# Fitting a minibinder to the surface of a bacterial deacylase

How do you hold on to a protein surface that offers mostly small side chains, a few greasy ones and some exposed backbone, with charges scattered among them? That was the problem at this site on a bacterial Cys-tRNA(Pro)/Cys-tRNA(Cys) deacylase. Every structure and outcome we will discuss was predicted by computer, and none was measured at the bench.

Here is the target: MTATRGTTWLGRAGVTFAVHQYDYGAMPAGVGAAVHASTALEIPVERFAKTLVAEADGDPVFVLVPGDREVSLRKLARAAGVKHAEMADPRDAERLTGYQIGGIGPFGARRSLPVYVDASLLGYEQIALNGGRRGVILELASADVVRLLDAVCADLAAG

And here is the starting binder, 63 residues long: MKLSELRKNPVFAKFTDKQLEVVSEAVDGPNIAKNVKKLEELGLKKQLPAIFKGIMEEKKKLQ

Computed backbone of the complex, before any changes:
């Protein structure tokens, strides 16, 4: 089993989860990492969550949306009860999480950040997300993701 | 949201009043997962994905 901070964290939490691996280096040009992983692992992109770092009135947060969707900053600001939200600079996202872009996940990150999850993801029994290393994907019950992260779930996706 | 309106959604039609009150709070509030533990305690763990889809459907009607 591939060990990452994410897989180690979930193992200690005692929940059921699966670990999947895919070839990150085989990602086609112009295709996002979440779509590539979804295709390679044959996990529907609608229940493949990409993990993004945003800033809610300057405070960093995790935002999870389906891999083929984008974050609505207006909806995020509303859910967080703040006036402004914006996407974090990629270098800040790596620094805050201790993970590389393309492998960022909410479990085992260097800092404990508030987590916002797009409501559509809760409609699936299981969802997939990055395990903290490029090419490593965790799959587990959507209810466990919400419970373990104490997540706020709302409509967060653009369009 | 009124419980009678929630019962019109097939997902919630056979819920007890207690279960509907928890669902109504999630529909009306900003965090649809606020009451996940309470829904599990009320015996609804296996139905959670369907319940969340139903909550999202009902929230759309309020917008």
């Amino acid at each position: 089993m591939t060990a990452t901070r994410g897989t180690t964290w979930l193992g200690r939490a005692g929940v059921t989860f699966a670990v999947h691996q895919y070839d990150y280096g085989a990602m086609p040009a112009g295709v996002g990492a979440a779509v590539h992983a979804s295709t390679a692992l044959e996990i529907p992109v609608e229940r493949f969550a990409k993990t993004l770092v945003a800033e809610a009135d300057g405070d960093p947060v995790f935002v999870l949306v389906p891999g083929d969707r984008e974050v609505s900053l207006r909806k995020l600001a509303r859910a967080a009860g703040v006036k402004h939200a914006e996407m974090a600079d990629p270098r800040d996202a790596e620094r805050l999480t201790g993970y590389q872009i393309g492998g960022i996940g909410p479990f085992g990150a260097r800092r404990s950040l508030p987590v916002y999850v797009d409501a559509s993801l809760l409609g699936y029994e299981q969802i997939a997300l990055n395990g903290g290393r490029r090419g490593v994907i965790l799959e587990l019950a959507s209810a466990d993701v919400v419970r373990l992260l104490d997540a706020v779930c709302a409509d967060l996706a653009a369009g | 949201m009124k419980l009678s309106e929630l019962r019109k959604n097939p997902v919630f039609a056979k819920f007890t009043d207690k279960q509907l009150e928890v669902v109504s709070e999630a529909v009306d509030g900003p965090n649809i997962a606020k009451n996940v533990k309470k829904l599990e305690e009320l015996g609804l763990k296996k139905q959670l994905p369907a319940i969340f889809k139903g909550i999202m459907e009902e929230k759309k009607k309020l917008q």

Positions up to 63 will always be the binder's, and those above 100 the target's. At the start, a binder loop and the beginning of helix 3 lay by the target strand carrying V152 and C153, while helix 4 covered the stretch from A119 to E125. Each mutant was made from the baseline, the best design up to that point, and compared with it.

## Helix 4 and the patch around G123

We begin with L48R and M56I. L48 grazed the target's L122 and A143, and M56 rested on A119. The pair was predicted to be very harmful. No reliable binding arrangement emerged; a charge beside nonpolar residues or a shortened reach toward A119 could have been responsible.

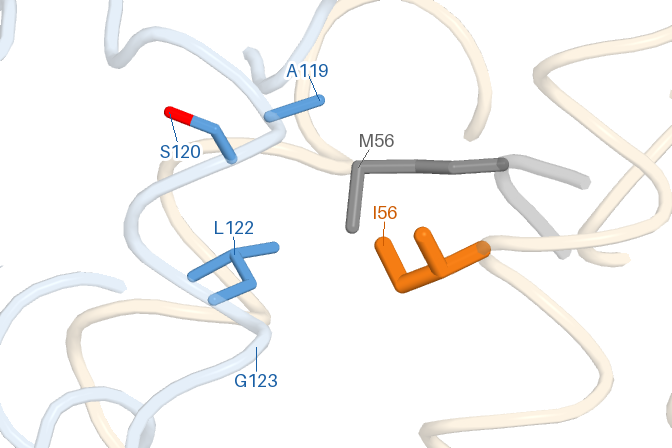
M56I near A119, L122 and G123, with the mutant laid onto the earlier pose, the old side chain gray, the new one orange and target residues blue. Each close-up shows one of several predicted models, with close polar atoms joined by dashes; some don't hold up in repeat predictions, and the text doesn't count them.

Next came P49V and K53R. P49 lay against G123, Y124 and E125, and K53 against G123. The modelled interaction got stronger, and this mutant became the baseline. V49 kept the proline's partners, while R53 added a hydrogen bond to the backbone of G123. Glycine leaves its backbone accessible, which plausibly suited arginine's long reach, and valine may have steadied the helix by restoring a backbone NH. Either change could have supplied the gain.

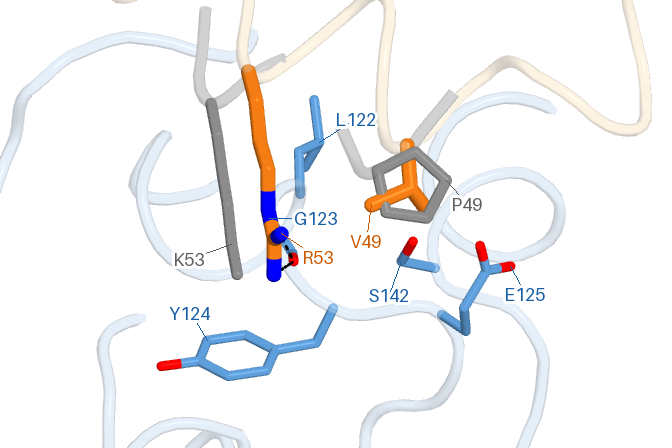
P49V and K53R beside G123, Y124 and E125.

V49A and F52W then altered the side chain over G123 to E125 and the ring resting on L122. The result was a large predicted loss. The binder's placement became uncertain, perhaps because alanine covered too little or tryptophan needed too much room.

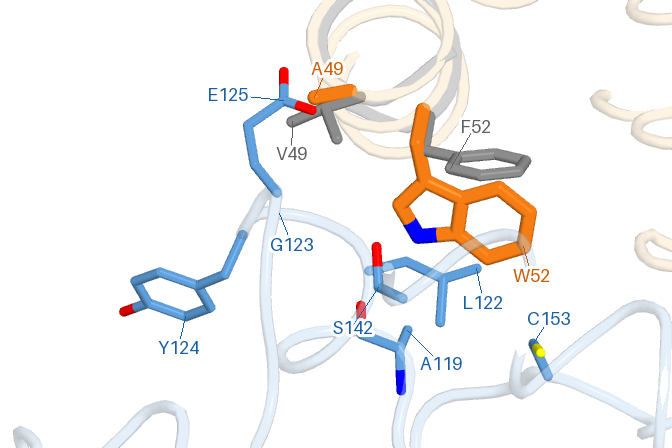
V49A and F52W near L122, G123 and Y124, laid onto the earlier pose.

## Helix 3 and the loop before it

L42Q changed a helix 3 residue that had no lasting contact with the target. This mutant came out far behind in the prediction, with no dependable docking. Contacts do not explain that, though the leucine may have supported the binder's own fold.

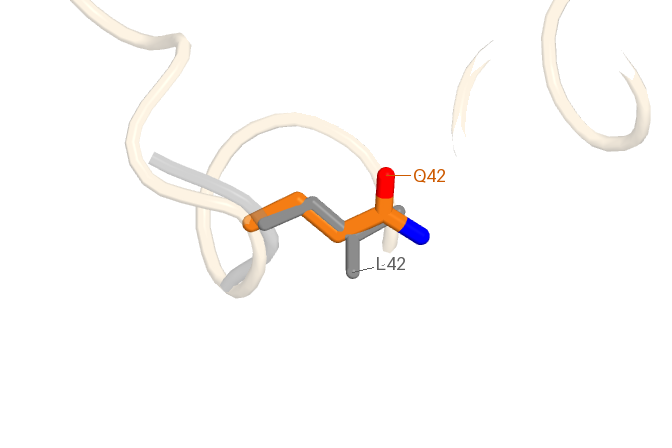
L42Q laid onto the earlier pose, with no target residue near enough to draw.

Now consider I32Y. In the loop, I32 nestled against A119, L122 and C153, and shared a backbone hydrogen bond with C153. By the score, the mutant was greatly inferior. Tyrosine only brushed A119, and the hydrogen bond was gone, suggesting that the long ring could not fit where isoleucine had.

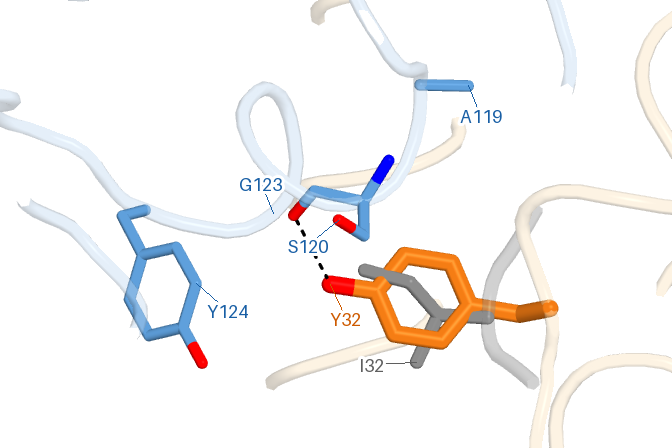
I32Y near A119, S120 and G123, with the old binder laid onto the new pose.

N31Q was paired with V36E. N31 touched V152 and hydrogen-bonded to the backbone of C153, while V36, in helix 3, leaned on R147. The modelled interaction got much weaker. Although glutamate might have paired with that arginine, no convincing complex formed. A longer amide may have missed the backbone, or the acid may have displaced useful nonpolar contact.

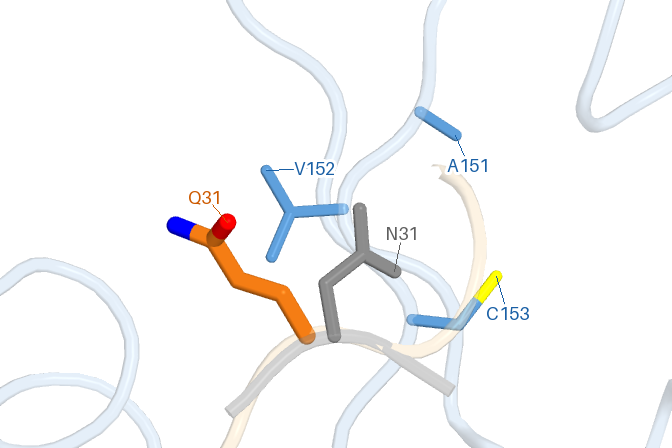
N31Q beside A151, V152 and C153.

## The face of helix 4 over A119, L122 and A143

Back in helix 4, L48F and M56R replaced the residues lying on A143 and A119, respectively. This combination was predicted to do serious harm and left the binding geometry unresolved. Alanine offers a small nonpolar surface, so an added ring or a charge could each have been a poor match.

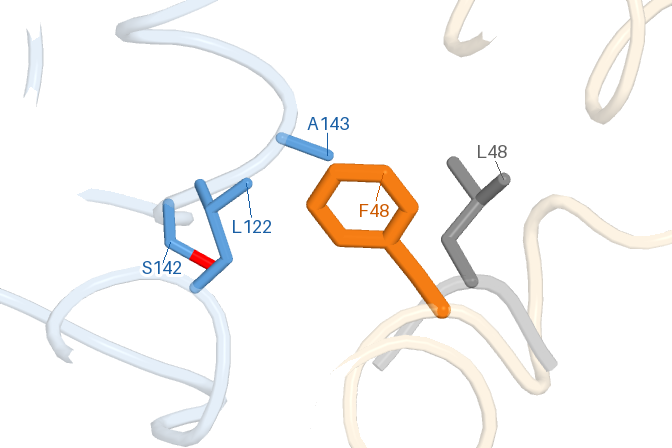
L48F near L122, S142 and A143.

F52Q stood alone, exchanging the ring on L122 for a polar amide. It fell far behind in the prediction, and the binder found no well-defined seat. With only one change, we can more safely infer that L122 needed its hydrophobic cover.

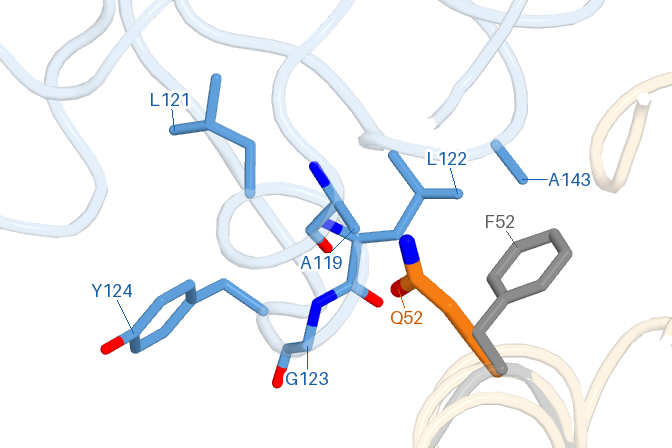
F52Q near A119, L122 and G123, laid onto the earlier pose.

The following mutant combined L48I, at the contact with A143, and R53H, at the hydrogen bond to G123. A large predicted loss followed, with no trustworthy placement. Histidine lacks arginine's reach, and isoleucine branches close to the helix backbone; either might have spoiled the fit.

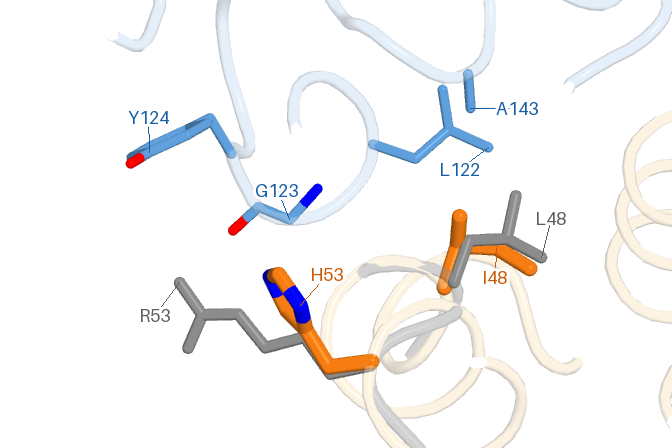
R53H and L48I near L122, G123 and A143, laid onto the earlier pose.

I32L and R53F involved both sides of the interface: the loop residue on A119, L122 and C153, and the arginine on G123. This mutant was far inferior by the score and could not be placed with confidence. Phenylalanine's side chain cannot donate a hydrogen bond, though leucine's different branching may also have mattered.

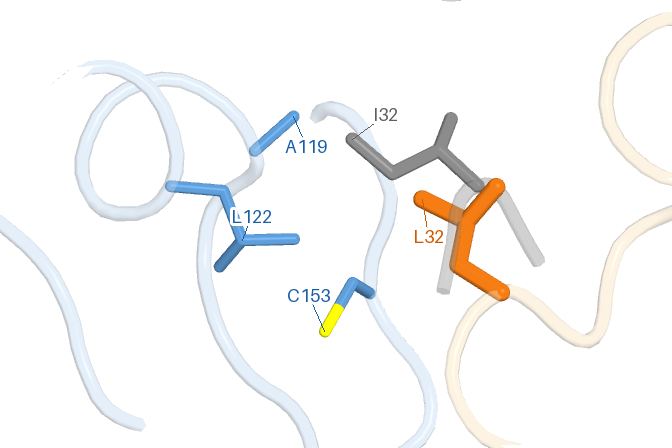
I32L near A119, L122 and C153, laid onto the earlier pose.

R53Y changed only the residue bonded to the backbone of G123. The modelled interaction weakened sharply, and the docking was unreliable. Tyrosine can donate a hydrogen bond, but from a rigid ring. Together with the histidine and phenylalanine mutants, this suggested a preference for a long, flexible, positive side chain.

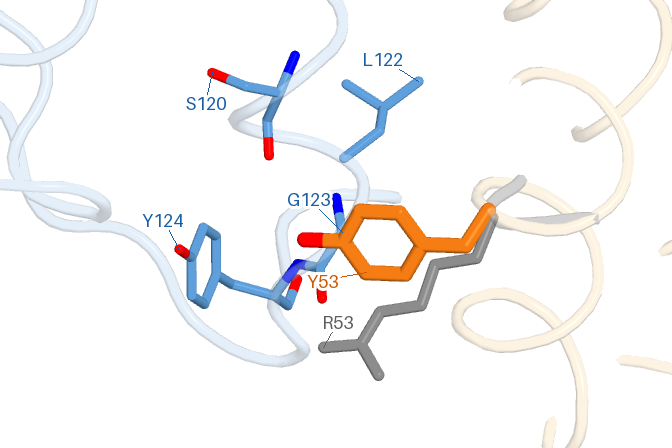
R53Y near L122, G123 and Y124, laid onto the earlier pose.

## The loop beside V152 and C153

N31L put a hydrocarbon in place of the amide that touched V152 and bonded to the backbone of C153. It came out ahead in the prediction and became the baseline, retaining V49 and R53. The binder shifted: L31 only skimmed V152 and C153, I32 came away from A119, L122 and C153, and V36 gained contact with V146. The benefit may have come from this overall reseating, since leucine itself touched so little.

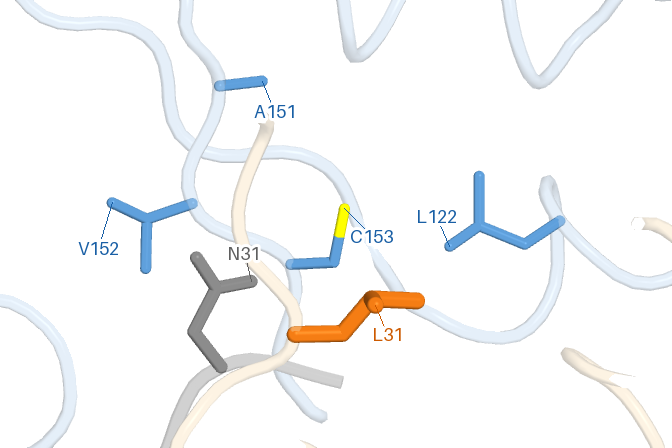
N31L near L122, V152 and C153.

L31F then enlarged that lightly touching residue beside V152 and C153. The change was predicted to be very harmful. Yet F31 pressed against L122 and C153 and made a backbone hydrogen bond with C153. These contacts do not explain the loss, and they remind us that a richer local contact need not improve the whole complex.

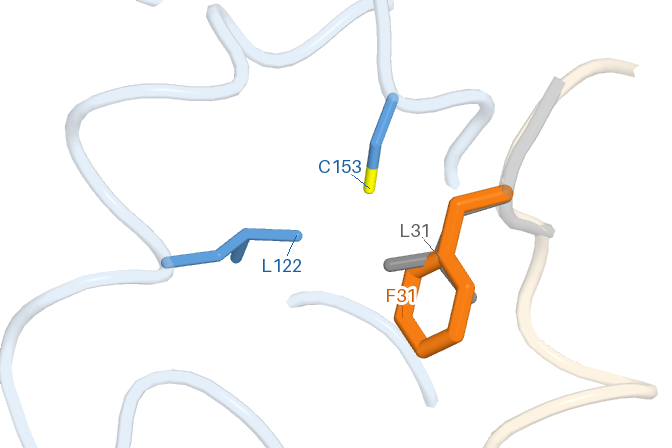
L31F beside L122 and C153.

## The contact with Y124 and E125

P30I and V49Q changed a loop proline with no persistent target contact and the valine on G123, Y124 and E125. The prediction put this mutant far behind, without a credible binding mode. Losing proline may have loosened the loop, or glutamine may have been too polar for the patch.

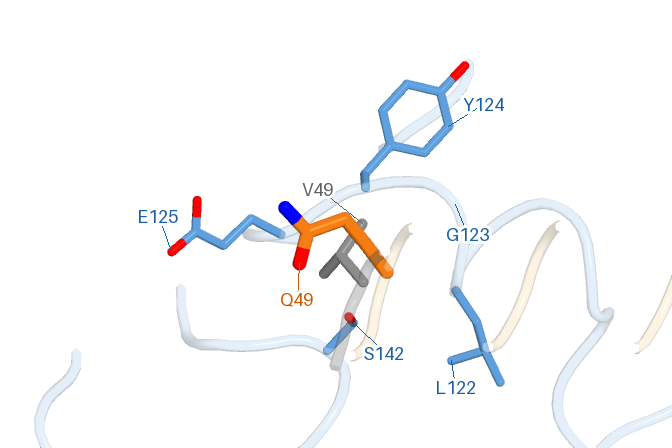
V49Q near G123, Y124 and E125.

V49F and M56I altered that same valine along with the methionine on A119. Here the modelled interaction became much weaker. F49 still touched G123, Y124 and E125, while I56 lay on L122 instead of A119. The ring may have been too bulky, or the A119 contact missed. Both mutants containing M56I fared badly, but neither isolated it.

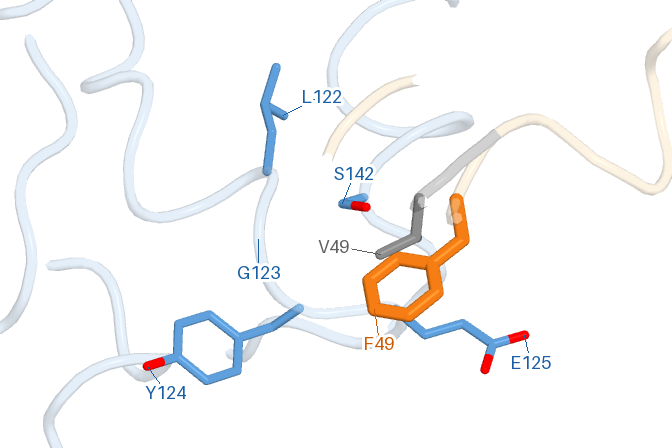
V49F near G123, Y124 and E125.

## Helix 3 along V146 to C153

For I32M and A33D, recall that the baseline had shifted: I32 now had no stable target contact, and A33 just reached A151. The outcome was a large predicted loss, with the binder's position left in doubt. Aspartate may have brought charge too near a nonpolar surface, or methionine disturbed the loop.

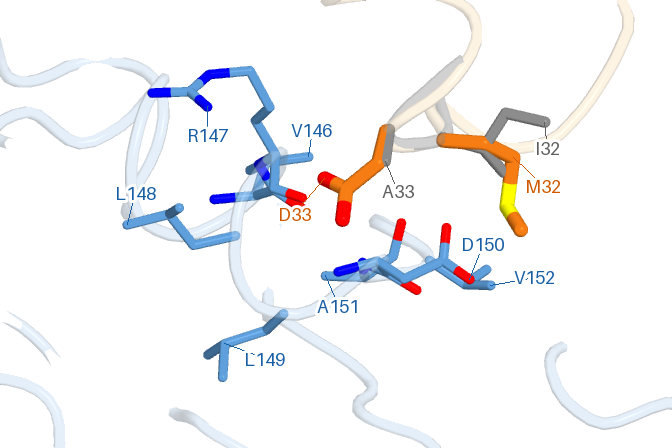
A33D and I32M near V146, A151 and V152, laid onto the earlier pose.

L31W came with E40Q. L31 lightly touched V152 and C153, and E40, in helix 3, formed a salt bridge with R147. The score rated this mutant far inferior, and no settled complex appeared. Glutamine removed the charge that the bridge required, but tryptophan was also suspect, given how phenylalanine had fared at position 31.

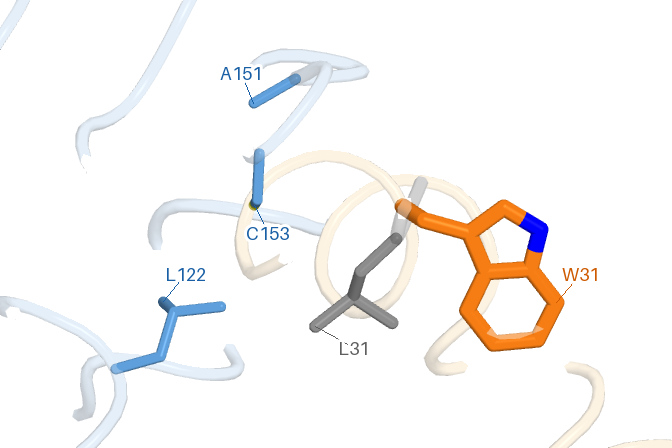
L31W near L122, A151 and C153, laid onto the earlier pose.

V36I added one carbon to the side chain resting on V146. It was predicted to be strongly harmful. I36 kept V146 and also reached A143, so the contacts offer no clear explanation; perhaps the extra bulk wedged helix 3 out of position.

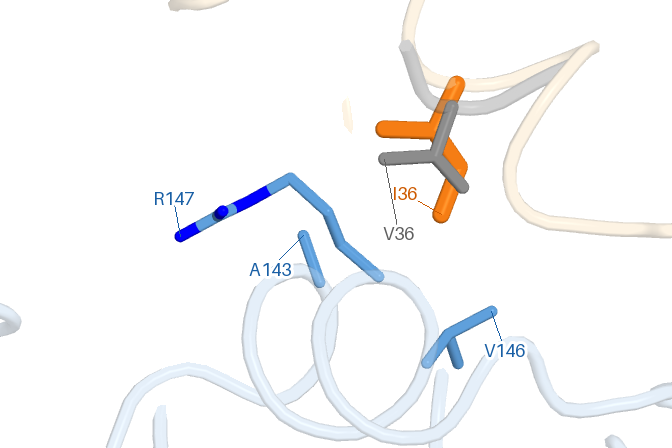
V36I beside A143, V146 and R147.

## What this surface asks of a binder

The best design carried N31L, P49V and K53R. It came out far ahead of the start in the prediction, with a confidently modelled interface.

Its sequence was: MKLSELRKNPVFAKFTDKQLEVVSEAVDGPLIAKNVKKLEELGLKKQLVAIFRGIMEEKKKLQ

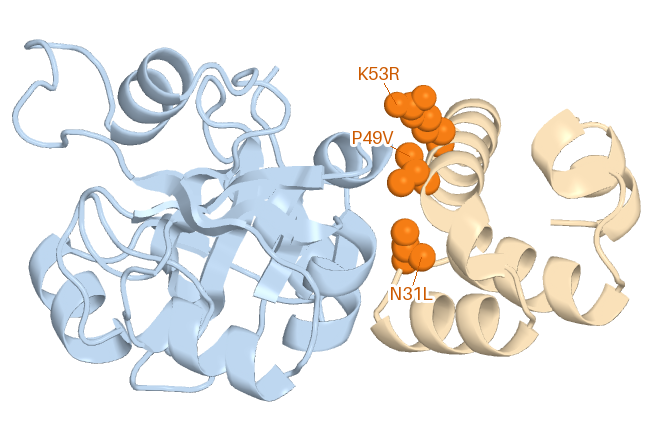
The whole final complex, with the target pale blue, the binder pale orange and the side chains that differ from the start as orange spheres.

So what did the predictions favor? On helix 4, they favored a compact valine at 49 over G123 to E125, phenylalanine at 52 on L122, arginine at 53 reaching the backbone of G123, and methionine at 56 on A119. On helix 3, they favored valine at 36 against V146, with glutamate at 40 paired with R147. The evidence was most direct at 36, 52 and 53, since changes at 40, 49 and 56 always had company. Away from the main contacts, leucine was preferred at 31 and 42.

The predictions argued against rings at 31 and 53, tyrosine at 32, glutamine at 42 or 52, and even slightly more bulk at 36. In these models, the target favored closely sized nonpolar side chains, flanked by an arginine for its exposed backbone and an acid for its own arginine.